The target is the bacterial endoribonuclease YoeB: MKVQFASRGWEDYLAWQRDRQMLKRVNTLIEDIRRNGHQGIGKPEQLRGNWSGFWSRRIDQEHRLVYRIVDDTVQIAQCRYHYE

The starting antibody Fv, numbered sequentially along each chain, is: VH: QVQLQQSGPRLVRPSQTLSLTCAISGDSISSGFYWYSWIRQSPSRGLEWLGRTLVDIFPSNDYAVSVKSRITVNPDTSRNQFTLQLNSVTPEDTALYYCARESFYLTGLTLKFEDYWGQGTLVTVSS VL: QSALTQPASVSGSPGQSITISCTGTSSDIGGYDFINWYQQHPDKAPKVLLYEVSKRSSGVSSRFSGSKSGNTASLTISGLQAEDQADYHCSSYVIRGGWVFGGGTKLTVL

All structures and outcomes here are computed predictions, not measurements.

The first step puts tryptophan in place of both VH Leu106 and VL Gly30, and is strongly disfavored by the calculation. In CDR-H3, Leu106 lies against target Val3, Phe5 and Ile30 and makes a main-chain hydrogen bond with Val3. Tryptophan reaches toward target Asn27 and Glu31 but gives up that bond and the Phe5 contact, which suggests it is too bulky to sit as leucine does. The VL tryptophan finds no stable partner, and its share of the loss is unknown. The starting design remains the current lead.

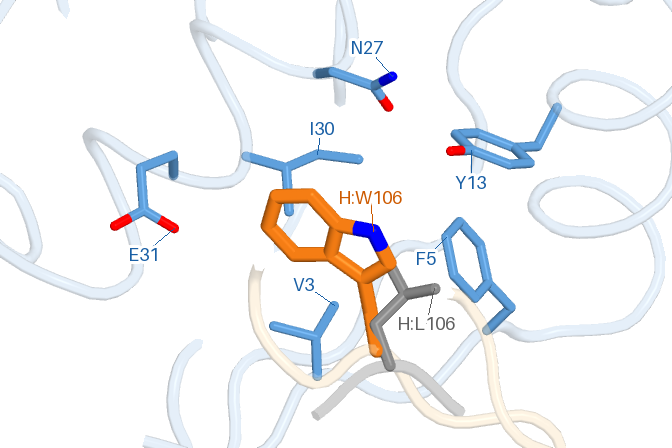
Tryptophan (orange) in place of VH Leu106 (gray), with target residues in blue, including Val3, Phe5 and Ile30. In every panel, a dashed line is a polar contact in that particular model; the text goes by what most predictions agree on, which may be fewer bonds.

Next come glutamate in place of VH Asp56, valine in place of VH Ile57 and isoleucine in place of VH Leu106. The variant comes out behind in the prediction. The two CDR-H2 positions keep their contacts, with Glu56 grazing target Ala6 and Val57 meeting target Phe54. Ile106 preserves the backbone bond to target Val3 but no longer reaches Ile30, and VH Leu109 leaves target Asn27. Looser packing against this target helix may be the cost.

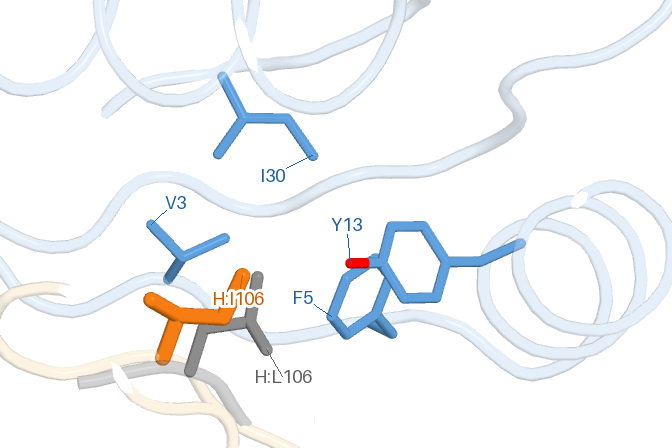
Isoleucine in place of VH Leu106, beside target Val3, Phe5, Tyr13 and Ile30.

Serine in place of VH Phe33, tyrosine in place of VH Trp35 and tryptophan in place of VH Tyr105 are together predicted to diminish binding sharply. In the current lead, Phe33 covers target Gln4 through Ala6, plus Arg68 and Gln75. Trp35 bonds to the backbone of target Phe5, and Tyr105 rests on target Lys2 and Gln4. The variant cannot be placed reliably, so its contacts offer no explanation, although all three swaps face the same target strand.

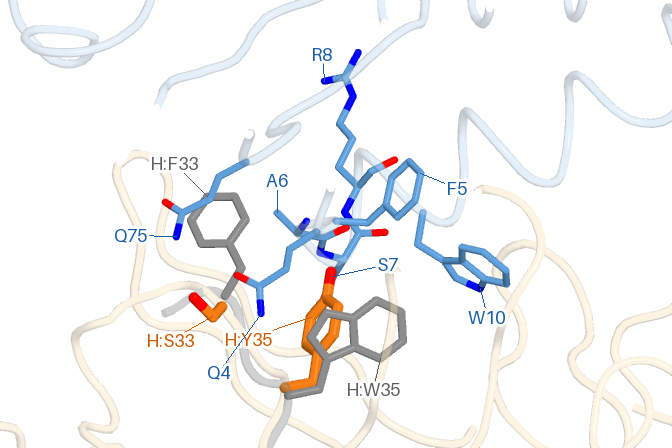
Serine in place of VH Phe33 and tyrosine in place of VH Trp35, overlaid on the earlier pose near target Gln4, Phe5 and Trp10.

With arginine in place of VH Leu54 and phenylalanine in place of VL Tyr93, the design is far inferior by the score. Arg54 keeps the contact with target Ala6 and bonds to the Phe5 backbone, while VH Trp35 loses its own bond there. Phe93 lacks the hydroxyl that bonded to target Glu11, and VH Arg52 lets go of both Ser7 and Glu11 on the target. A new salt bridge from VL Arg96 to Glu11 apparently cannot make up for this disturbed polar network.

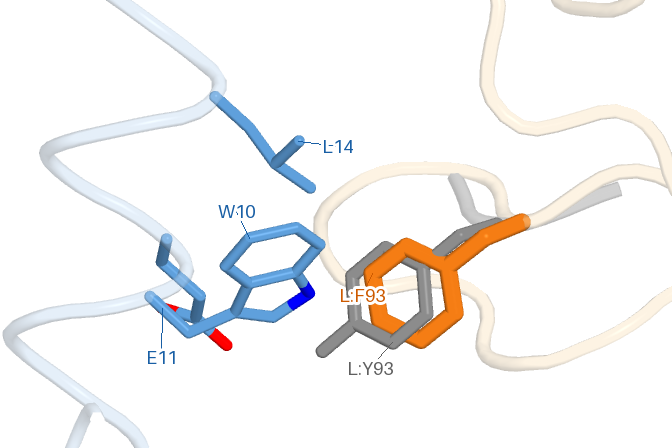
Phenylalanine in place of VL Tyr93, facing target Trp10, Glu11 and Leu14.

The next step combines tryptophan in place of both VH Ser60 and VH Tyr105 with isoleucine in place of VH Leu106. It falls far behind in the prediction. Ser60 only brushes target Ser7, whereas Tyr105 and Leu106 hold the target strand from Lys2 to Phe5. No trustworthy arrangement emerges for the variant. Both designs carrying Trp105 have had this problem, which casts suspicion on that swap without isolating it.

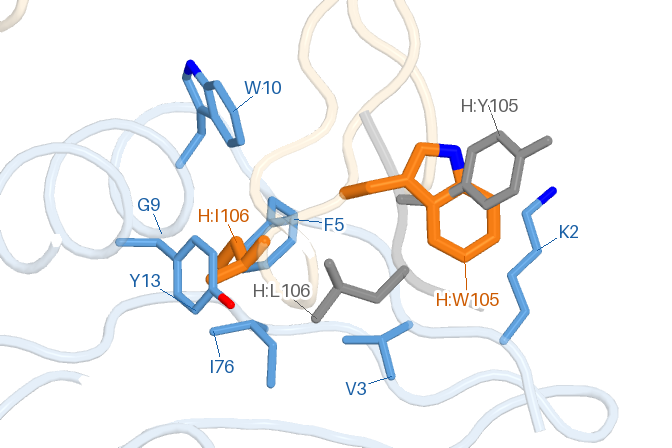
Isoleucine in place of VH Leu106 and tryptophan in place of VH Tyr105, overlaid on the earlier pose near target Lys2, Val3 and Phe5.

Arginine in place of VH Tyr34, tyrosine in place of VH Arg52 and glycine in place of VH Ser103 are disfavored by the calculation. Arg52 had a hydrogen bond to target Ser7 and a salt bridge to Glu11, while the other two only skimmed the target. None of the replacements makes a lasting contact. VH Phe33 and Trp35 also lose their hydrogen bonds to target Gln4 and Phe5, so the cost may lie partly in a loosened CDR-H1.

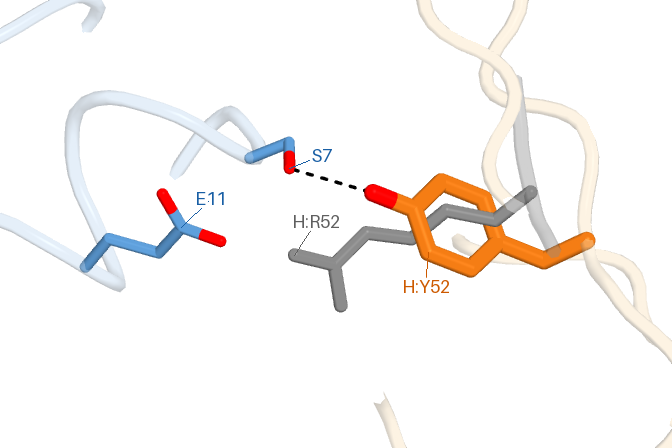
Tyrosine in place of VH Arg52, near target Ser7 and Glu11.

Glutamate in place of VH Leu54, proline in place of VH Ile57 and tyrosine in place of VL Gly31 are predicted to boost binding, and all three enter the current lead. Where leucine simply touched target Ala6, Glu54 bonds to both the backbone and side chain of Ser7, though VH Arg52 loses its bond to that serine. A carboxylate plausibly suits this spot at the start of a helix, where backbone amides often lack partners.

Pro57 keeps target Phe54 and picks up Ala6, while Tyr31 lies against target Arg18, to which glycine offered a backbone bond. VH Phe104 also gains a main-chain bond with target Phe5. The gain cannot be divided among the swaps.

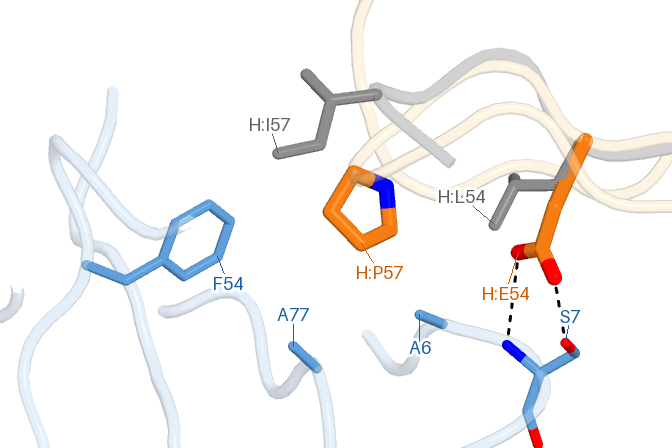
Proline in place of VH Ile57 and glutamate in place of VH Leu54, near target Ala6, Ser7 and Phe54, with the old binder overlaid on the new pose.

A step with tyrosine in place of VH Phe33, histidine in place of VH Leu109 and methionine in place of VH Leu111 is inferior by the score. Tyr33 retains most of the old contacts but loses target Phe54. Leu109 lay against target Asn27 and Glu31, whereas the more polar histidine hardly reaches Glu31. Met111 adds target Phe5 and Tyr13 to the existing Trp10 contact, but that wider reach does not appear to offset the losses.

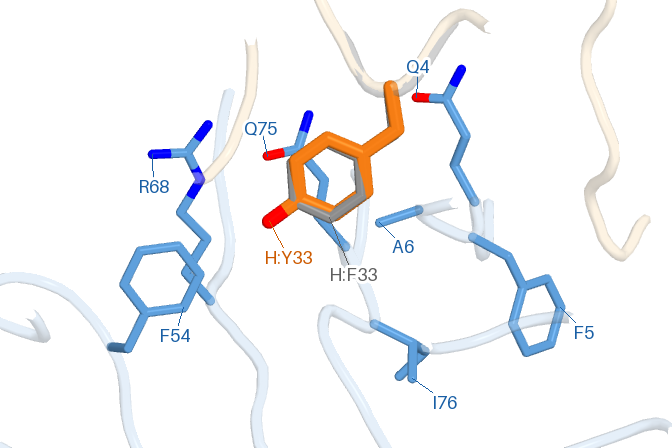
Tyrosine in place of VH Phe33, among target Gln4, Ala6, Phe54 and Gln75.

Valine in place of VH Phe33, paired with arginine in place of VL Gly97, comes out ahead in the prediction, and both are carried forward. Valine keeps the backbone bond to target Gln4 and the packing with Gln4, Ala6 and Gln75, while giving up Phe5, Phe54 and Ile76. VH Pro57 now reaches target Arg68 and Ala77, and VH Phe58 meets target Phe54, so the smaller residue may make room for CDR-H2. VL position 97 has no persistent contact before or after, leaving any contribution from it unexplained.

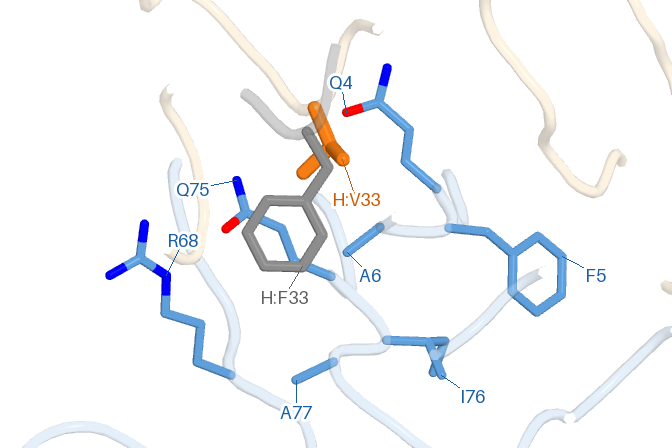
Valine in place of VH Phe33, beside target Gln4, Ala6 and Gln75.

The following step puts glutamate in place of VH Asp56, tyrosine in place of VH Pro57 and histidine in place of VH Phe104. The calculation disfavors it heavily. Glu56 loses the salt bridge that aspartate made with target Arg68. Tyr57 touches only target Phe54, where the compact proline also met Ala6, Arg68 and Ala77. His104 stays on target Trp10 but loses both packing and backbone pairing with Phe5. Weakening two loops at once may explain the size of the drop.

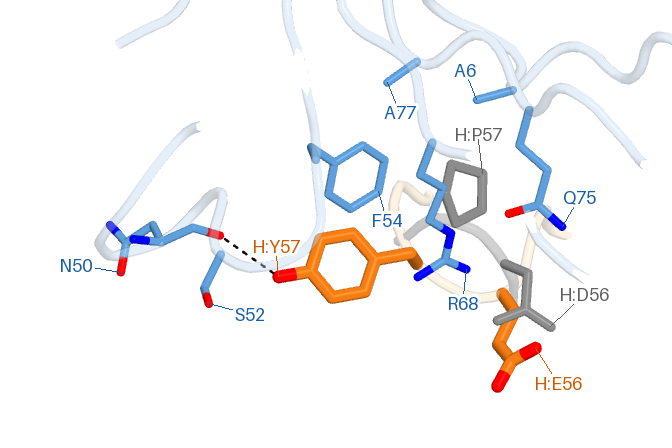
Tyrosine in place of VH Pro57 and glutamate in place of VH Asp56, near target Ala6, Phe54, Arg68 and Ala77.

Aspartate in place of VH Trp35, glutamine in place of VH Phe104 and tryptophan in place of VL Ile95 are predicted to diminish binding greatly. In the current lead, both VH aromatics lie against target Trp10, and Ile95 fits against target Glu11, Leu14 and Ala15. The modelled complex is too uncertain to show new contacts. On chemical grounds, polar groups would cover Trp10 poorly and a large indole could crowd the helix.

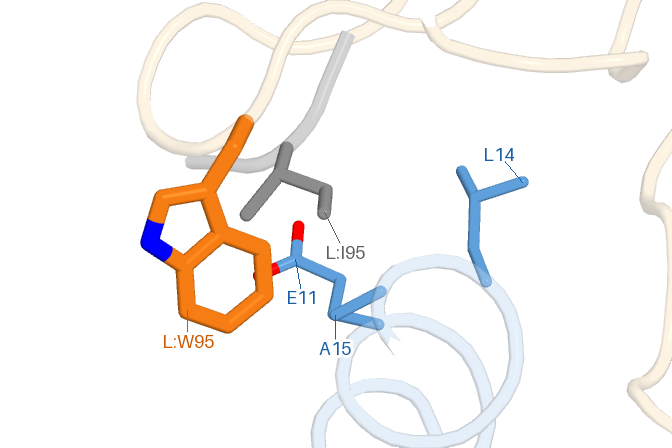
Tryptophan in place of VL Ile95, overlaid on the earlier pose beside target Glu11, Leu14 and Ala15.

With phenylalanine in place of VH Trp35, arginine in place of VH Pro59 and serine in place of VH Asp115, the design is superior by the score and becomes the current lead. Phe35 cannot make the indole's hydrogen bond to target Phe5, yet it still covers Ala6, Ser7 and Trp10. Positions 59 and 115 make no steady contact in either form, so any effect of theirs is probably indirect.

CDR-H2 also changes partners. VH Arg52 regains target Ser7, and VH Phe58 adds target Ala6 and Gln75. In exchange, VH Glu54 loses its bond to the Ser7 side chain, VH Asp56 its salt bridge and VH Pro57 its Ala6 contact. These mixed changes single out no one cause.

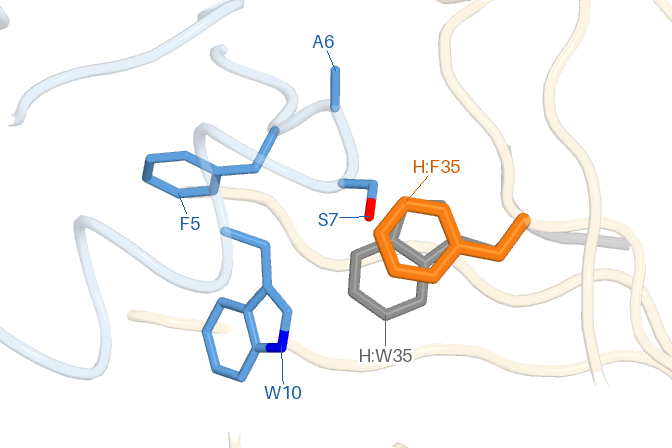
Phenylalanine in place of VH Trp35, with target Phe5, Ala6, Ser7 and Trp10.

Glycine in place of VH Arg52 and phenylalanine in place of VH Leu109 leave the design behind in the prediction. Glycine removes the bond to target Ser7 and the salt bridge to Glu11. The framework residue VH Asp62 loses its own Ser7 bond and sits near Glu11, where the like charges may repel, and VH Phe35 slips off target Ala6 and Trp10. Phe109 keeps target Asn27 and adds Glu31, so the gap at position 52 is the likelier cause.

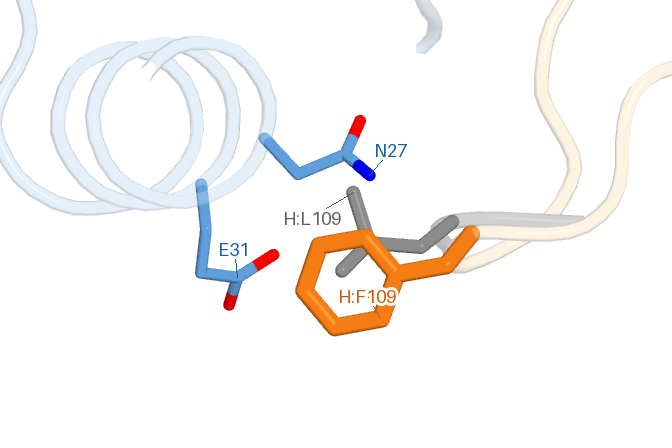
Phenylalanine in place of VH Leu109, beside target Asn27 and Glu31.

Leucine in place of VH Ser103, methionine in place of VH Phe104 and phenylalanine in place of VL Tyr93 form a combination that is disfavored by the calculation. Leu103 makes fuller contact with target Gln4, and Met104 preserves the interactions with target Phe5 and Trp10. Phe93 keeps its packing but again cannot hydrogen-bond to target Glu11. The missing hydroxyl is a reasonable suspect, though VH Asp62 also approaches Glu11 and VH Tyr105 leaves target Lys2.

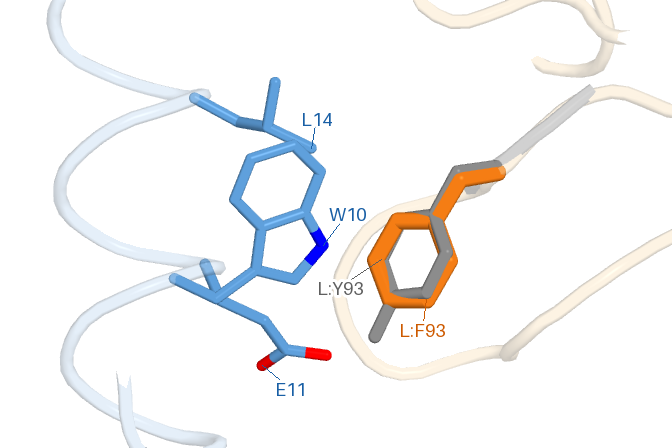
Phenylalanine in place of VL Tyr93, alongside target Trp10, Glu11 and Leu14.

Next are leucine in place of VH Tyr34, histidine in place of VL Tyr31 and asparagine in place of VL Tyr93. By the score, the result is far inferior. Leu34 loses only a glancing touch on target Gln4, and His31 still engages target Arg18, though without the backbone bond. Asn93 bonds to target Trp10 and touches Leu14, but abandons Glu11 and the ring packing on Trp10. Losing both ring and hydroxyl here probably matters, although CDR-H2 contacts shift too.

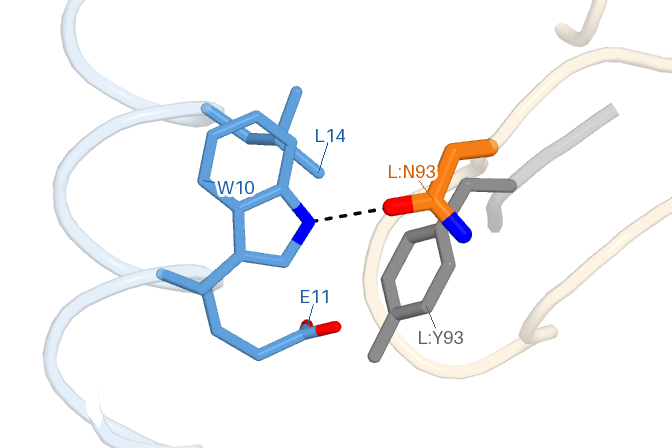
Asparagine in place of VL Tyr93, facing target Trp10, Glu11 and Leu14.

Histidine in place of VH Phe58, valine in place of VH Phe104 and tryptophan in place of VL Tyr31 are predicted to diminish binding. His58 keeps target Phe54 but trades Ala6, Gln75 and Ala77 for Asn50 and Trp51, and neighboring VH Pro57 loses its packing. Val104 retains the main-chain bond with target Phe5 but no longer packs against it. Trp31 stays on target Arg18 without the tyrosine's side-chain hydrogen bond. Each swap gives something up, so any could contribute.

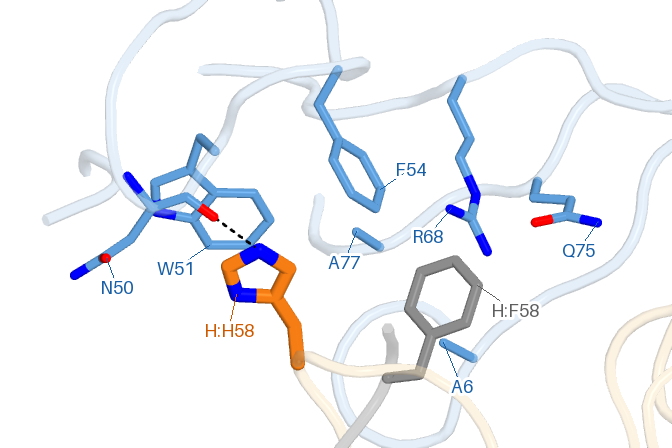
Histidine in place of VH Phe58, among target Ala6, Asn50, Trp51, Phe54 and Ala77.

Tyrosine in place of VH Arg52, with isoleucine in place of VH Leu109, comes out about level in the prediction, and the current lead stays. Tyr52 forfeits the salt bridge to target Glu11, but this time it rests on Ser7 and bonds to it. VH Glu54 and Ser60 also gain bonds to that serine as VH Asp62 loses its own. Ile109 keeps target Asn27 and adds Glu31. The salt bridge thus seems replaceable when other contacts compensate.

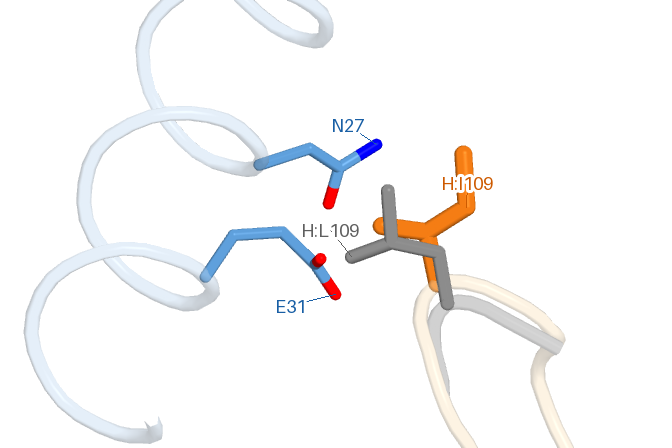
Isoleucine in place of VH Leu109, beside target Asn27 and Glu31.

Tryptophan in place of VH Phe35, isoleucine in place of VH Pro57 and arginine in place of VL Tyr31 are disfavored by the calculation. The VH swaps restore starting residues: Trp35 recovers its bond to the target Phe5 backbone, while Ile57 keeps target Phe54 but loses Arg68. Arg31 holds target Arg18 only through a backbone bond. Exchanging the tyrosine's ring and hydroxyl for a positive charge beside another arginine is plausibly costly, though this step does not isolate it.

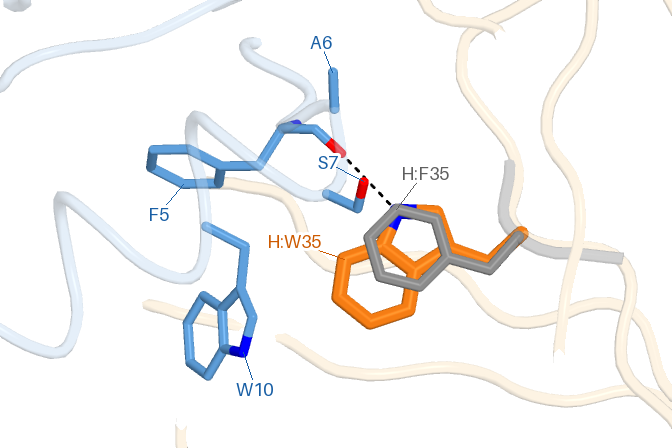
Tryptophan in place of VH Phe35, with target Phe5, Ala6, Ser7 and Trp10.

The best design overall is the current lead: VH: QVQLQQSGPRLVRPSQTLSLTCAISGDSISSGVYFYSWIRQSPSRGLEWLGRTEVDPFRSNDYAVSVKSRITVNPDTSRNQFTLQLNSVTPEDTALYYCARESFYLTGLTLKFESYWGQGTLVTVSS VL: QSALTQPASVSGSPGQSITISCTGTSSDIGYYDFINWYQQHPDKAPKVLLYEVSKRSSGVSSRFSGSKSGNTASLTISGLQAEDQADYHCSSYVIRRGWVFGGGTKLTVL

It carries VH Val33, Phe35, Glu54, Pro57, Arg59 and Ser115, together with VL Tyr31 and Arg97. It comes out far ahead of the starting design in the prediction, with a confidently modelled interface.

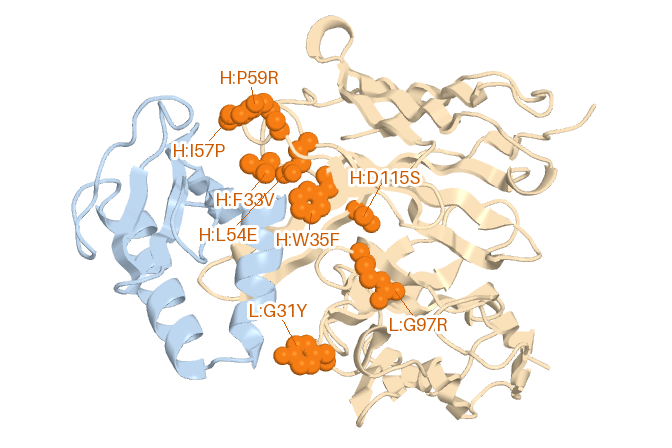
The final complex, with YoeB pale blue, the binder pale orange and the side chains that differ from the start as orange spheres.

The predictions favor a binder that pairs with YoeB's first strand and covers the helix that follows. Because every swap was tested alongside others, the preferences at single positions are inferences. Along the strand, the favored designs make backbone bonds from VH positions 106, 33 and 104 to target Val3, Gln4 and Phe5, respectively. Leucine suits 106, where it also reaches target Ile30, valine is enough at 33, and phenylalanine suits 104.

On the helix, the predictions favor nonpolar cover for target Trp10 from VH Phe35, Phe104 and Leu111 and VL Phe34 and Tyr93. Tyrosine offers both packing and a hydrogen bond at VL 93, facing target Glu11, and at VL 31, facing target Arg18. Target Ser7 is best served by glutamate at VH 54 and a large hydrogen-bonding residue at VH 52, either arginine or, in the right surroundings, tyrosine. Proline and phenylalanine at VH 57 and 58 fit the patch around target Phe54.

The changes to avoid are those seen in disfavored combinations: tryptophan at VH 105, VH 106 or VL 95, polar replacements for the rings around target Trp10, glycine at VH 52, arginine at VL 31, and loss of the VL Tyr93 hydroxyl.